# Substitutions in a minibinder against a helix-turn-helix type 11 domain-containing protein

The target was a helix-turn-helix type 11 domain-containing protein from unclassified Theionarchaea.

Target sequence: MIKILINEKTQKIFWFLWKNKKEPYTIRETAQKTGVSYGSTWSILKEFEELQIVYGIEKKKAYLYVLNFENPLCFHVWSLLNALKRENIDIDASLKEKIGQIKEGFAVHYAINGVSKIICCSEKRFKNVESMNFEDFKNFLHKKKGLYNILWNNGIILVGEKKFFDFMWKIAEKRVIGVGT

Starting binder sequence: SLYRRPDLAVEIVAAETGSDDIDGLRYLAHRPMRRLAFGDDVDEALASFDDTELLLVEAIRRV

Backbone model:
């Protein structure tokens, strides 16, 4: 049983692994970085591993954890935690109405240098908000160094969590596989 | 699956280099894969890899 909605420690550990996707971490490193006790971190990571939300990597006497983005439970946990964070974002009524019109796409709230921004991504364009189609969004992510990870790691999805997750994960897959391999 | 590729890549690189440190190669193979997948810039990630990491990346891409 996942106890993620009412267990703040579980949320801290999941968010830590989510925001630090590039590196595997031991139980001890995860505990130190999150401020969660070693015992609680051990229990949470073992439960995540049992549910296949994370998987382990052996290195001699160390055991390291990373998120398993191919397991649907990873998406569902993230989507739930994203929904909790989304409730804290103040959006004016005009923008909320535009976001509500998105049927096949997503809207992302993020911050750069303390400045909050929102991008709508769908085939339909919206006035008076940064809006682009999927091809333009992909090109936009590659124009500025680090933007892909700012949106992936720290973005809060206002609508279209599944579409956003699949879009960003597909980019990650293509990066590993390469074009000419 | 993307997460199985490092295991297969380790077998290829171990055979090619004669290394018997399979666990070390397995750990190392996960690093370049994740840095490609989740890094800020693919070209910068590739430029940062040492010779062993480049062999592992090539092997990951072949499987």
């Amino acid at each position: 049983m996942i106890k993620i909605l009412i267990n703040e420690k579980t949320q801290k550990i999941f968010w830590f692994l989510w925001k630090n996707k590039k590196e595997p971490y031991t139980i001890r490193e995860t505990a130190q970085k999150t401020g969660v006790s070693y015992g609680s971190t051990w229990s949470i990571l073992k439960e995540f591993e049992e549910l296949q939300i994370v998987y382990g990597i052996e290195k001699k006497k160390a055991y390291l954890y990373v998120l398993n983005f191919e397991n649907p439970l990873c998406f569902h946990v993230w989507s739930l935690l994203n929904a909790l964070k989304r409730e804290n974002i103040d959006i004016d009524a005009s923008l909320k109405e535009k976001i509500g019109q998105i049927k096949e796409g997503f809207a992302v709230h993020y911050a750069i240098n303390g400045v909050s921004k929102i991008i709508c991504c769908s085939e339909k364009r919206f006035k008076n908000v940064e809006s682009m189609n999927f091809e333009d969004f992909k090109n936009f992510l590659h124009k500025k160094k680090g933007l892909y990870n700012i949106l992936w790691n720290n973005g809060i999805i206002l609508v279209g969590e599944k579409k956003f997750f699949d879009f960003m994960w597909k980019i990650a897959e293509k990066r590993v596989i390469g074009v000419g391999t | 699956s993307l997460y199985r590729r490092p295991d297969l890549a380790v077998e290829i690189v171990a055979a090619e280099t004669g290394s018997d440190d399979i666990d070390g190669l397995r750990y190392l193979a996960h690093r370049p894969m994740r840095r490609l997948a989740f890094g800020d810039d693919v070209d910068e990630a590739l430029a940062s890899f040492d010779d062993t990491e480049l062999l592992l990346v090539e092997a990951i891409r072949r499987v």

All structures and effects on binding were computed with a structure prediction model, and none was measured.

## Trial 1: D to T at position 23 and L to A at position 36

Substituting D to T at position 23 and L to A at position 36, both in the binder's second helix, gave a large predicted loss. Threonine touched target E58 without the charge repulsion of D23, and binder A37 gained a backbone hydrogen bond to target R175. However, the short alanine lost the contact of L36 with target V176, which may have outweighed those changes. The starting design was kept.

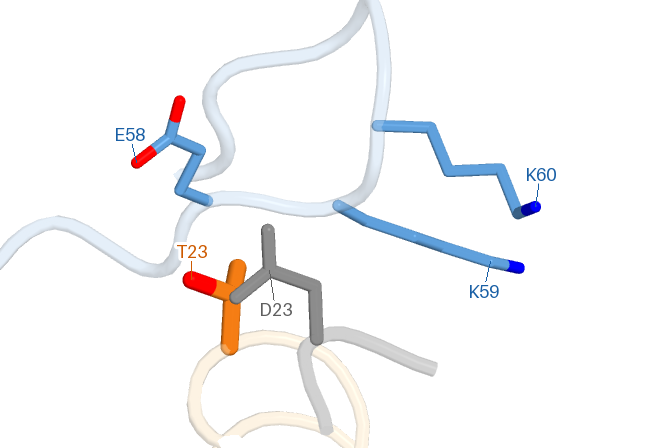
D to T at position 23 beside target E58, K59 and K60, with the old side chain gray, the new one orange and target residues blue. Dashes in these pictures mark polar contacts in a single prediction; the discussion ignores those that don't recur across predictions.

## Trial 2: L to M at position 2 and V to W at position 42

With L to M at position 2 and V to W at position 42, predicted affinity fell. In the first helix, methionine preserved leucine's contacts with target E70, W169, E173 and V176. In the third, tryptophan hydrogen-bonded to the backbone of target R175, a residue against which valine had rested. Other contacts formed elsewhere while binder L36 lost target V176, so the contacts gave no clear explanation.

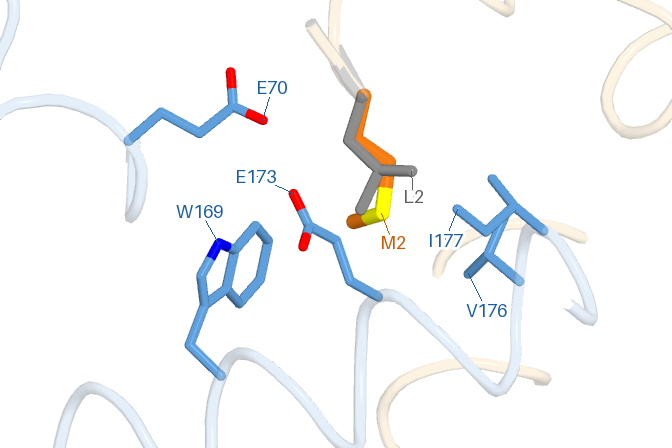
L to M at position 2, with target E70, W169, E173 and V176.

## Trial 3: R to Y at position 5 and M to I at position 33

The substitutions R to Y at position 5 and M to I at position 33 left predicted affinity about unchanged. Tyrosine lay against target I177, which arginine had only grazed, and isoleucine maintained methionine's nonpolar contact with target V176. Neither was carried forward.

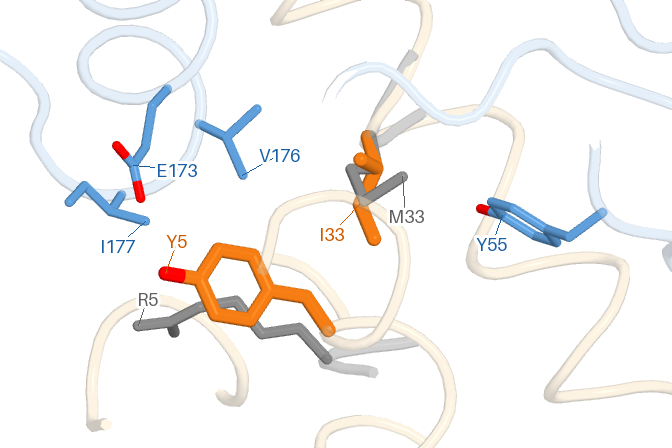
R to Y at position 5 and M to I at position 33, with target Y55, E173, V176 and I177.

## Trial 4: R to L at position 34 and G to S at position 39

Combining R to L at position 34 with G to S at position 39 produced a predicted gain. In the second helix, leucine gave up arginine's hydrogen bond to the backbone of target K22 but stayed against K22, P24 and V66. A medium-sized aliphatic side chain may suit this largely nonpolar patch, and it avoids placing a positive charge beside a lysine.

In the following loop, serine retained glycine's backbone hydrogen bonds to target N149 and R175. Binder A37 gained a backbone hydrogen bond to target R175, and binder F38 reached target W152. The substitutions' effects could not be separated, and both entered the best design so far.

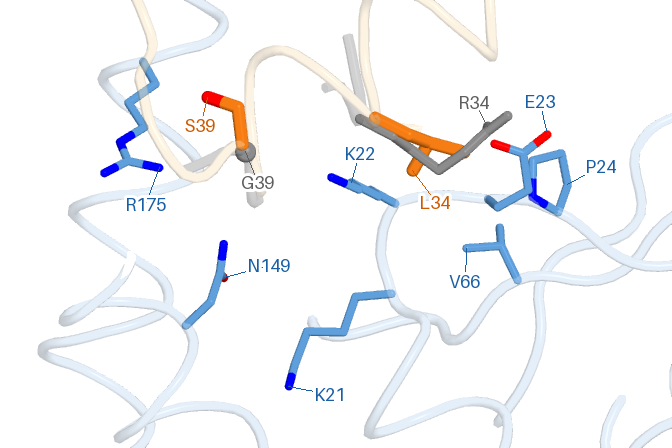
R to L at position 34 and G to S at position 39, with target K22, P24, V66, N149 and R175.

## Trial 5: L to F at position 36 and F to V at position 38

A variant with L to F at position 36 and F to V at position 38 scored far below the best design so far. The model could not place it reliably. Binder L36 had been marginal to the interface, whereas F38 had filled a pocket lined by target K21, K22, F69, W152, W169 and A172. Valine was probably too small to replace that ring.

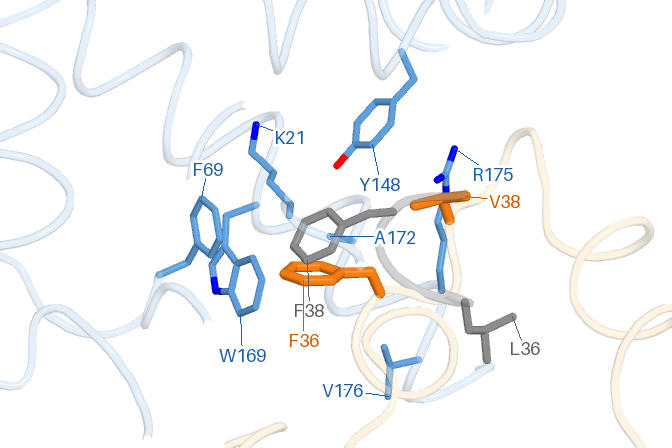
F to V at position 38 and L to F at position 36, laid onto the earlier pose, with target F69, W169, A172 and V176.

## Trial 6: Y to V at position 3 and F to T at position 38

Predicted affinity fell steeply with Y to V at position 3 and F to T at position 38, and the binding mode became uncertain. Binder Y3 had lain against target Y55, N68, E70 and W169 and hydrogen-bonded to the backbone of L67 and F69. Small branched residues presumably could replace neither this ring nor that of F38.

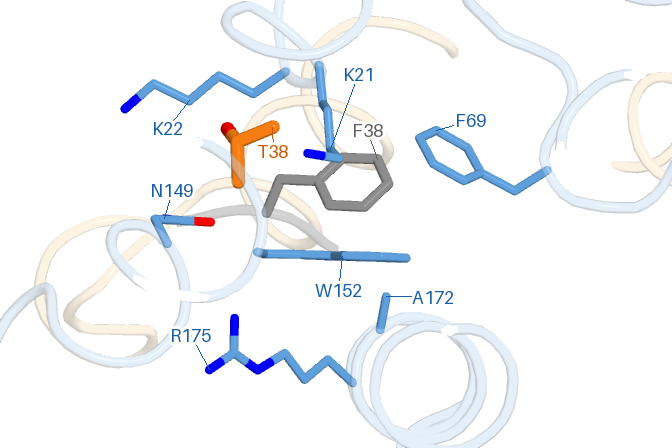
F to T at position 38, laid onto the earlier pose, with target K21, F69, W152 and A172.

## Trial 7: D to A at position 23 and H to F at position 30

The pair D to A at position 23 and H to F at position 30 made the design much less likely to bind, by the model. Binder D23 had contacted target K60, and H30 had rested on target Y55 and I57. No dependable complex emerged, so the contacts could not show which substitution was responsible.

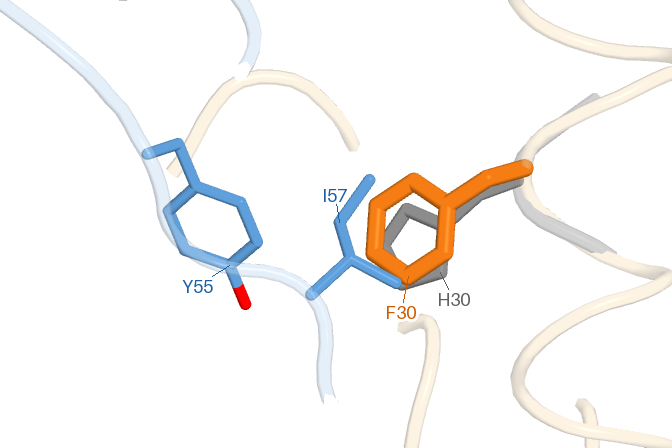
H to F at position 30, laid onto the earlier pose, with target Y55 and I57.

## Trial 8: V to Y at position 42 and R to N at position 61

With V to Y at position 42 and R to N at position 61, the binder was predicted to bind more weakly. Tyrosine kept valine's contact with target R175 and added a hydrogen bond to its backbone. In the fourth helix, asparagine bonded to the backbone of target V176 and V179, where arginine had reached R175 and V176. Binder V57 gained target V179 while L2 lost target E173, suggesting an unfavorable shift in how the binder sat.

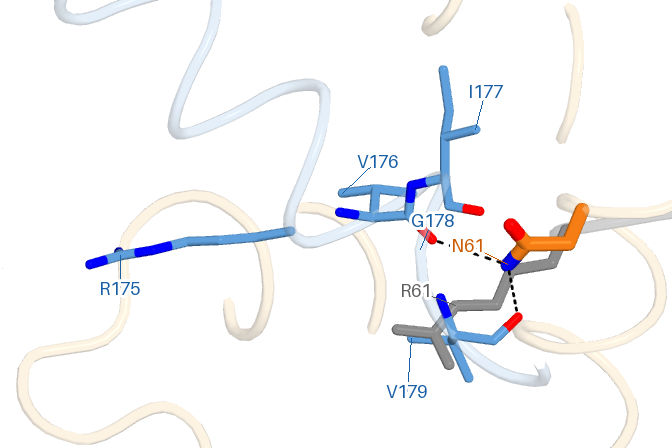
R to N at position 61, with target R175, V176, I177 and V179.

## Trial 9: D to N at position 7, D to V at position 21 and L to F at position 34

Together, D to N at position 7, D to V at position 21 and L to F at position 34 caused a large predicted loss, leaving the binder's placement unresolved. The aspartates had only skimmed target Y55 and K60, respectively. Phenylalanine may have been too bulky for leucine's site at target K22, P24 and V66, although the removal of negative charge could also have mattered.

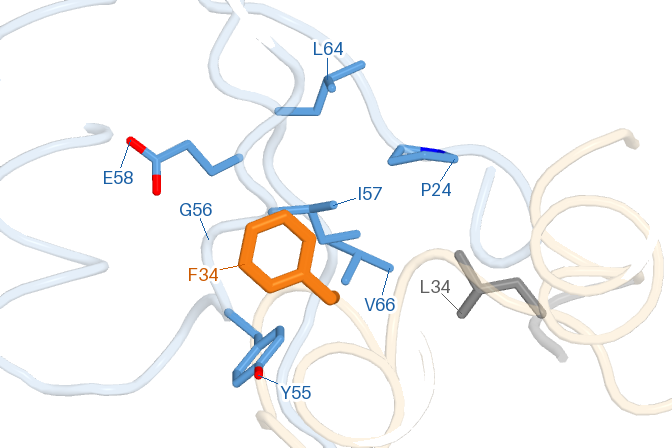
L to F at position 34, laid onto the earlier pose, with target P24, I57, L64 and V66.

## Trial 10: R to N at position 5, F to H at position 38 and D to N at position 41

The variant carrying R to N at position 5, F to H at position 38 and D to N at position 41 scored far below the best design so far and lacked a reliable orientation. Binder R5 and D41 had made only glancing contact with target I177 and K145. The likelier cause was the smaller, more polar histidine ring in the hydrophobic pocket that F38 had occupied.

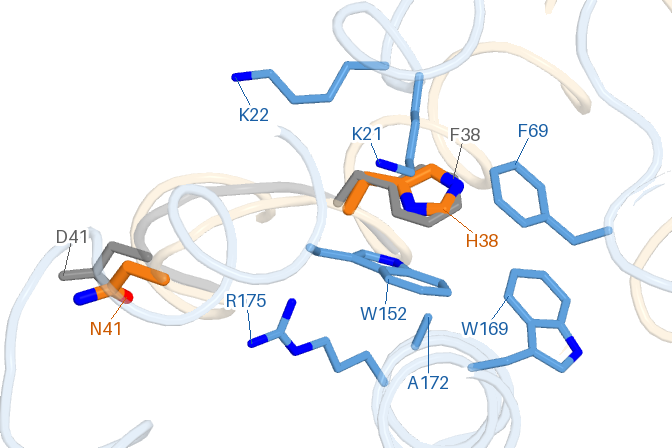
F to H at position 38 and D to N at position 41, with target F69, W152, W169 and R175.

## Trial 11: L to Q at position 34 and I to M at position 60

After L to Q at position 34 and I to M at position 60, predicted affinity fell sharply. Glutamine hydrogen-bonded to the backbone of target K21 and remained against K22 and V66, but lost P24. Methionine, like isoleucine, hardly reached target V176. This suggested that nonpolar fit at position 34 mattered more than a hydrogen bond.

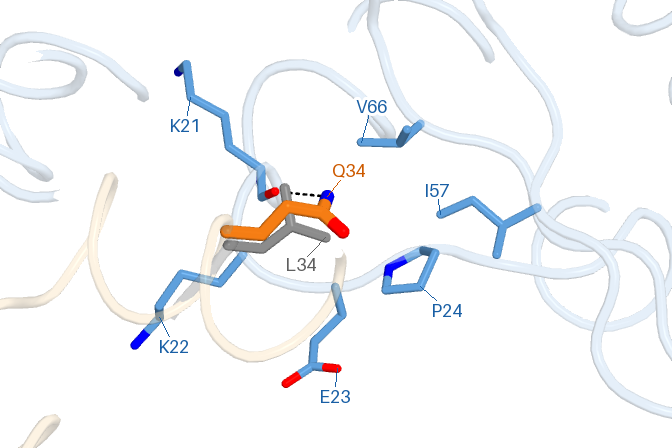
L to Q at position 34, with target K21, K22, P24 and V66.

## Trial 12: D to P at position 21 and D to K at position 40

The loop substitutions D to P at position 21 and D to K at position 40 made binding much less likely, by the model, and yielded no trustworthy complex. Binder D21 had been peripheral, but D40 had contacted target G146 and hydrogen-bonded to N149. Lysine may have broken that bond and been repelled by target K145, or proline may have distorted its own loop.

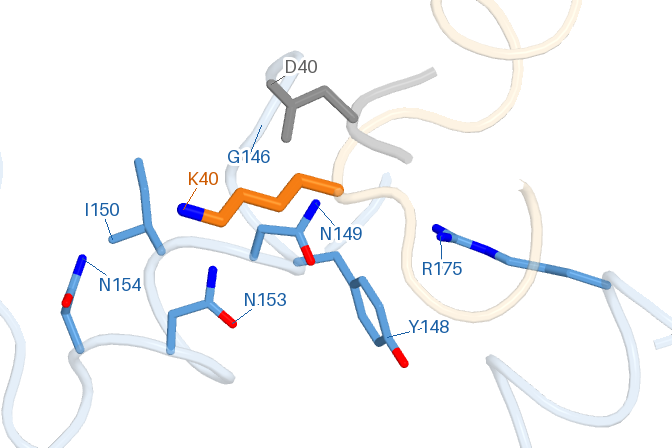
D to K at position 40, laid onto the earlier pose, with target G146, N149 and R175.

## Trial 13: Y to F at position 3, D to P at position 23 and V to E at position 42

Introducing Y to F at position 3, D to P at position 23 and V to E at position 42 led to a predicted loss. Phenylalanine kept tyrosine's ring contacts but, lacking the hydroxyl, could not bond to the backbone of target L67 and F69. Proline lost target K60, glutamate only brushed target R175, and binder S39 lost its bond to target N149. Any of these could have contributed.

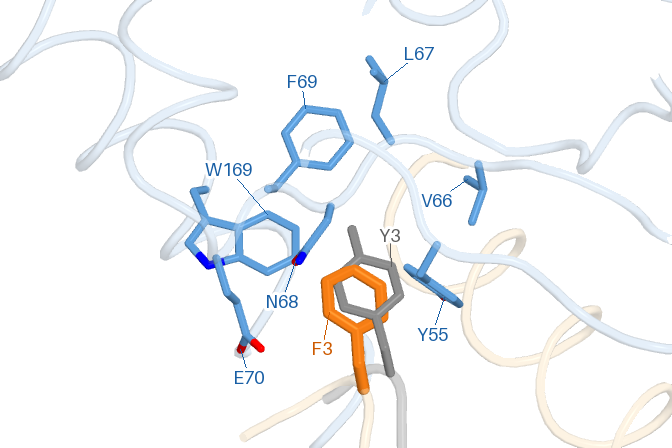
Y to F at position 3, with target Y55, L67, F69 and W169.

## Trial 14: H to F at position 30 and E to D at position 44

With H to F at position 30 and E to D at position 44, the binder was predicted to bind more tightly. Phenylalanine lay on target Y55 and I57, as histidine had, and its less polar ring plausibly suited them better. In the third helix, the shorter aspartate lost the salt bridge of E44 to target K145.

Because F30 had also been part of the large predicted loss in trial 7, the accompanying substitution evidently mattered: A23 may have hurt there, or D44 helped here. F30 and D44 were both carried forward.

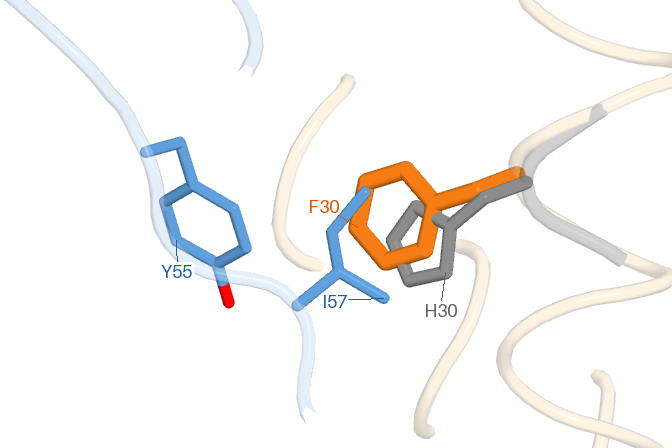
H to F at position 30, with target Y55 and I57.

## Trial 15: L to K at position 2 and Y to L at position 3

Substituting L to K at position 2 and Y to L at position 3 brought a large predicted loss. Binder L2 had covered target W169, E173, V176 and I177 and made a backbone hydrogen bond to E70, whereas lysine held no stable contact. Leucine at position 3 kept only a faint contact with target Y55. The first helix appeared to have lost its anchors.

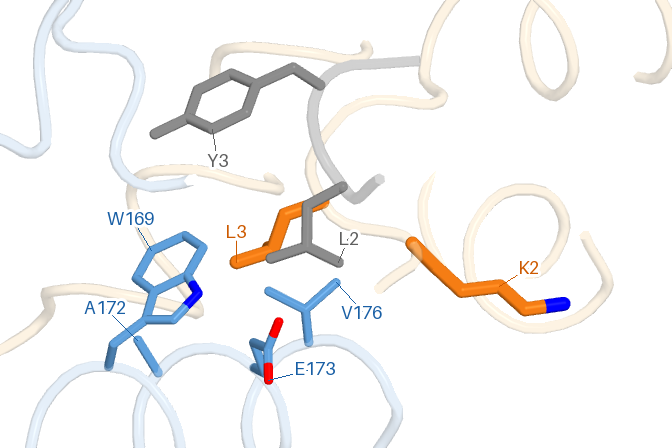
L to K at position 2 and Y to L at position 3, with the old binder laid onto the new pose, near target W169, A172, E173 and V176.

## Trial 16: P to V at position 32, L to I at position 46 and E to R at position 58

With P to V at position 32, L to I at position 46 and E to R at position 58, predicted affinity rose. None of these positions, in the second, third and fourth helices, steadily contacted the target before or after. Binder L34 gained target E23 and S39 lost its bond to target N149, which did not clearly explain the result. Removing a proline from the helix bearing much of the interface may have improved its geometry. All three substitutions were retained.

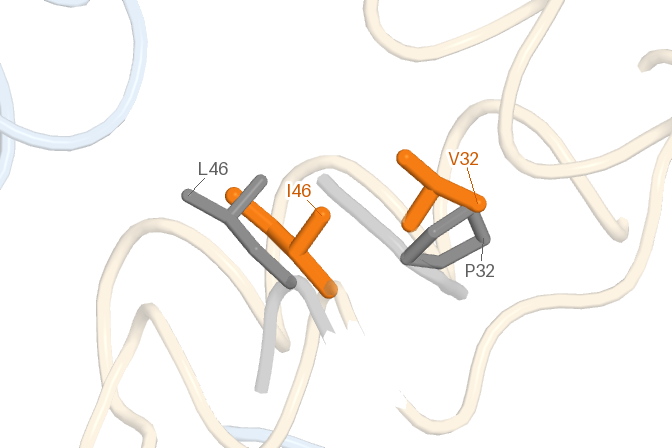
P to V at position 32 and L to I at position 46, with no target residue near enough to be drawn.

## Trial 17: F to Y at position 38 and R to N at position 61

The design with F to Y at position 38 and R to N at position 61 was predicted to bind far more weakly. Tyrosine stayed at the pocket but lost target F69 and W169, perhaps because its hydroxyl was poorly accommodated. Asparagine lost arginine's bond to the backbone of target R175, as in trial 8, and its contact with G178. Binder L2, L34 and V42 also lost target I177, E23 and R175, respectively.

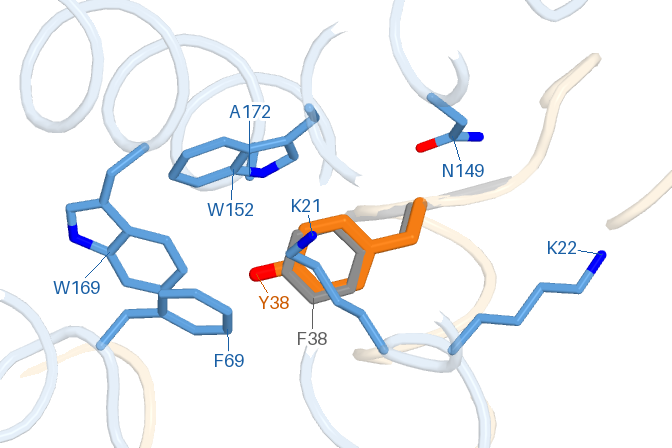
F to Y at position 38, with target K21, F69, W152 and W169.

## Trial 18: L to I at position 2 and M to Q at position 33

Pairing L to I at position 2 with M to Q at position 33 gave a large predicted loss and no well-defined complex. Both original residues had contacted target V176. Isoleucine branches nearer the backbone and glutamine is polar, so either could have disturbed this nonpolar junction.

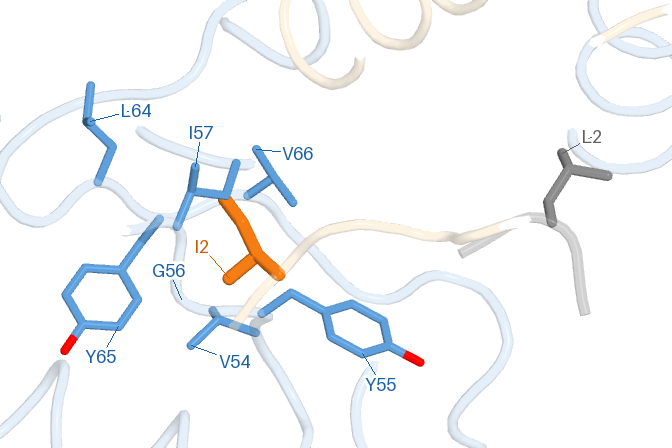
L to I at position 2, laid onto the earlier pose, with target Y55, I57, L64 and V66.

## Final design and what the predictions favor

The overall best design came from trial 16 and scored far above the start. Its new residues were F30, V32, L34, S39, D44, I46 and R58.

Final binder sequence: SLYRRPDLAVEIVAAETGSDDIDGLRYLAFRVMLRLAFSDDVDDAIASFDDTELLLVRAIRRV

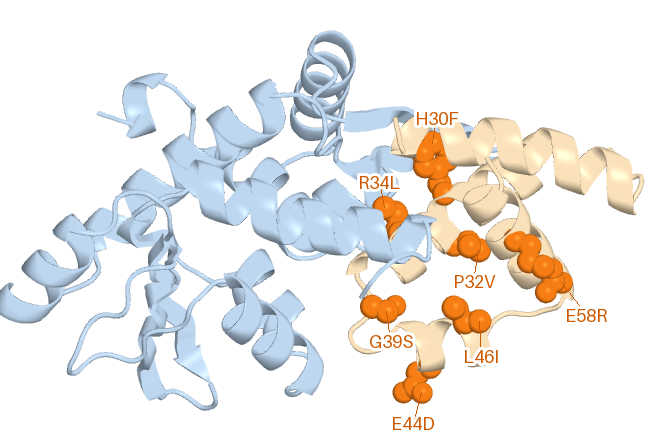
The whole final complex, with the target pale blue, the binder pale orange and side chains that differ from the start as orange spheres.

Because substitutions were always combined, preferences at single positions were inferred. Most consistently, the predictions favored phenylalanine at binder position 38, in the pocket around target F69, W152 and W169. Every variant with valine, threonine, histidine or tyrosine there showed a large predicted loss. They also favored leucine at position 2, against target W169 and V176, and tyrosine at position 3, with its hydroxyl reaching the target backbone.

Along the second helix, the model preferred nonpolar side chains: phenylalanine at position 30 against target I57, methionine or isoleucine at 33 and leucine at 36 by target V176, and leucine at 34 against target P24 and V66. Around the edge, it favored keeping D23, D40 bonded to target N149, V42 against target R175, and R61 bonded to the backbone of target R175 and V176.

The predictions argued against smaller or more polar replacements for the anchors at positions 2, 3 and 38, glutamine at 33 or 34, an aromatic ring at 34 and a positive charge at 40. Added hydrogen bonds did not reliably raise predicted affinity, and the favored designs kept these nonpolar anchors in place.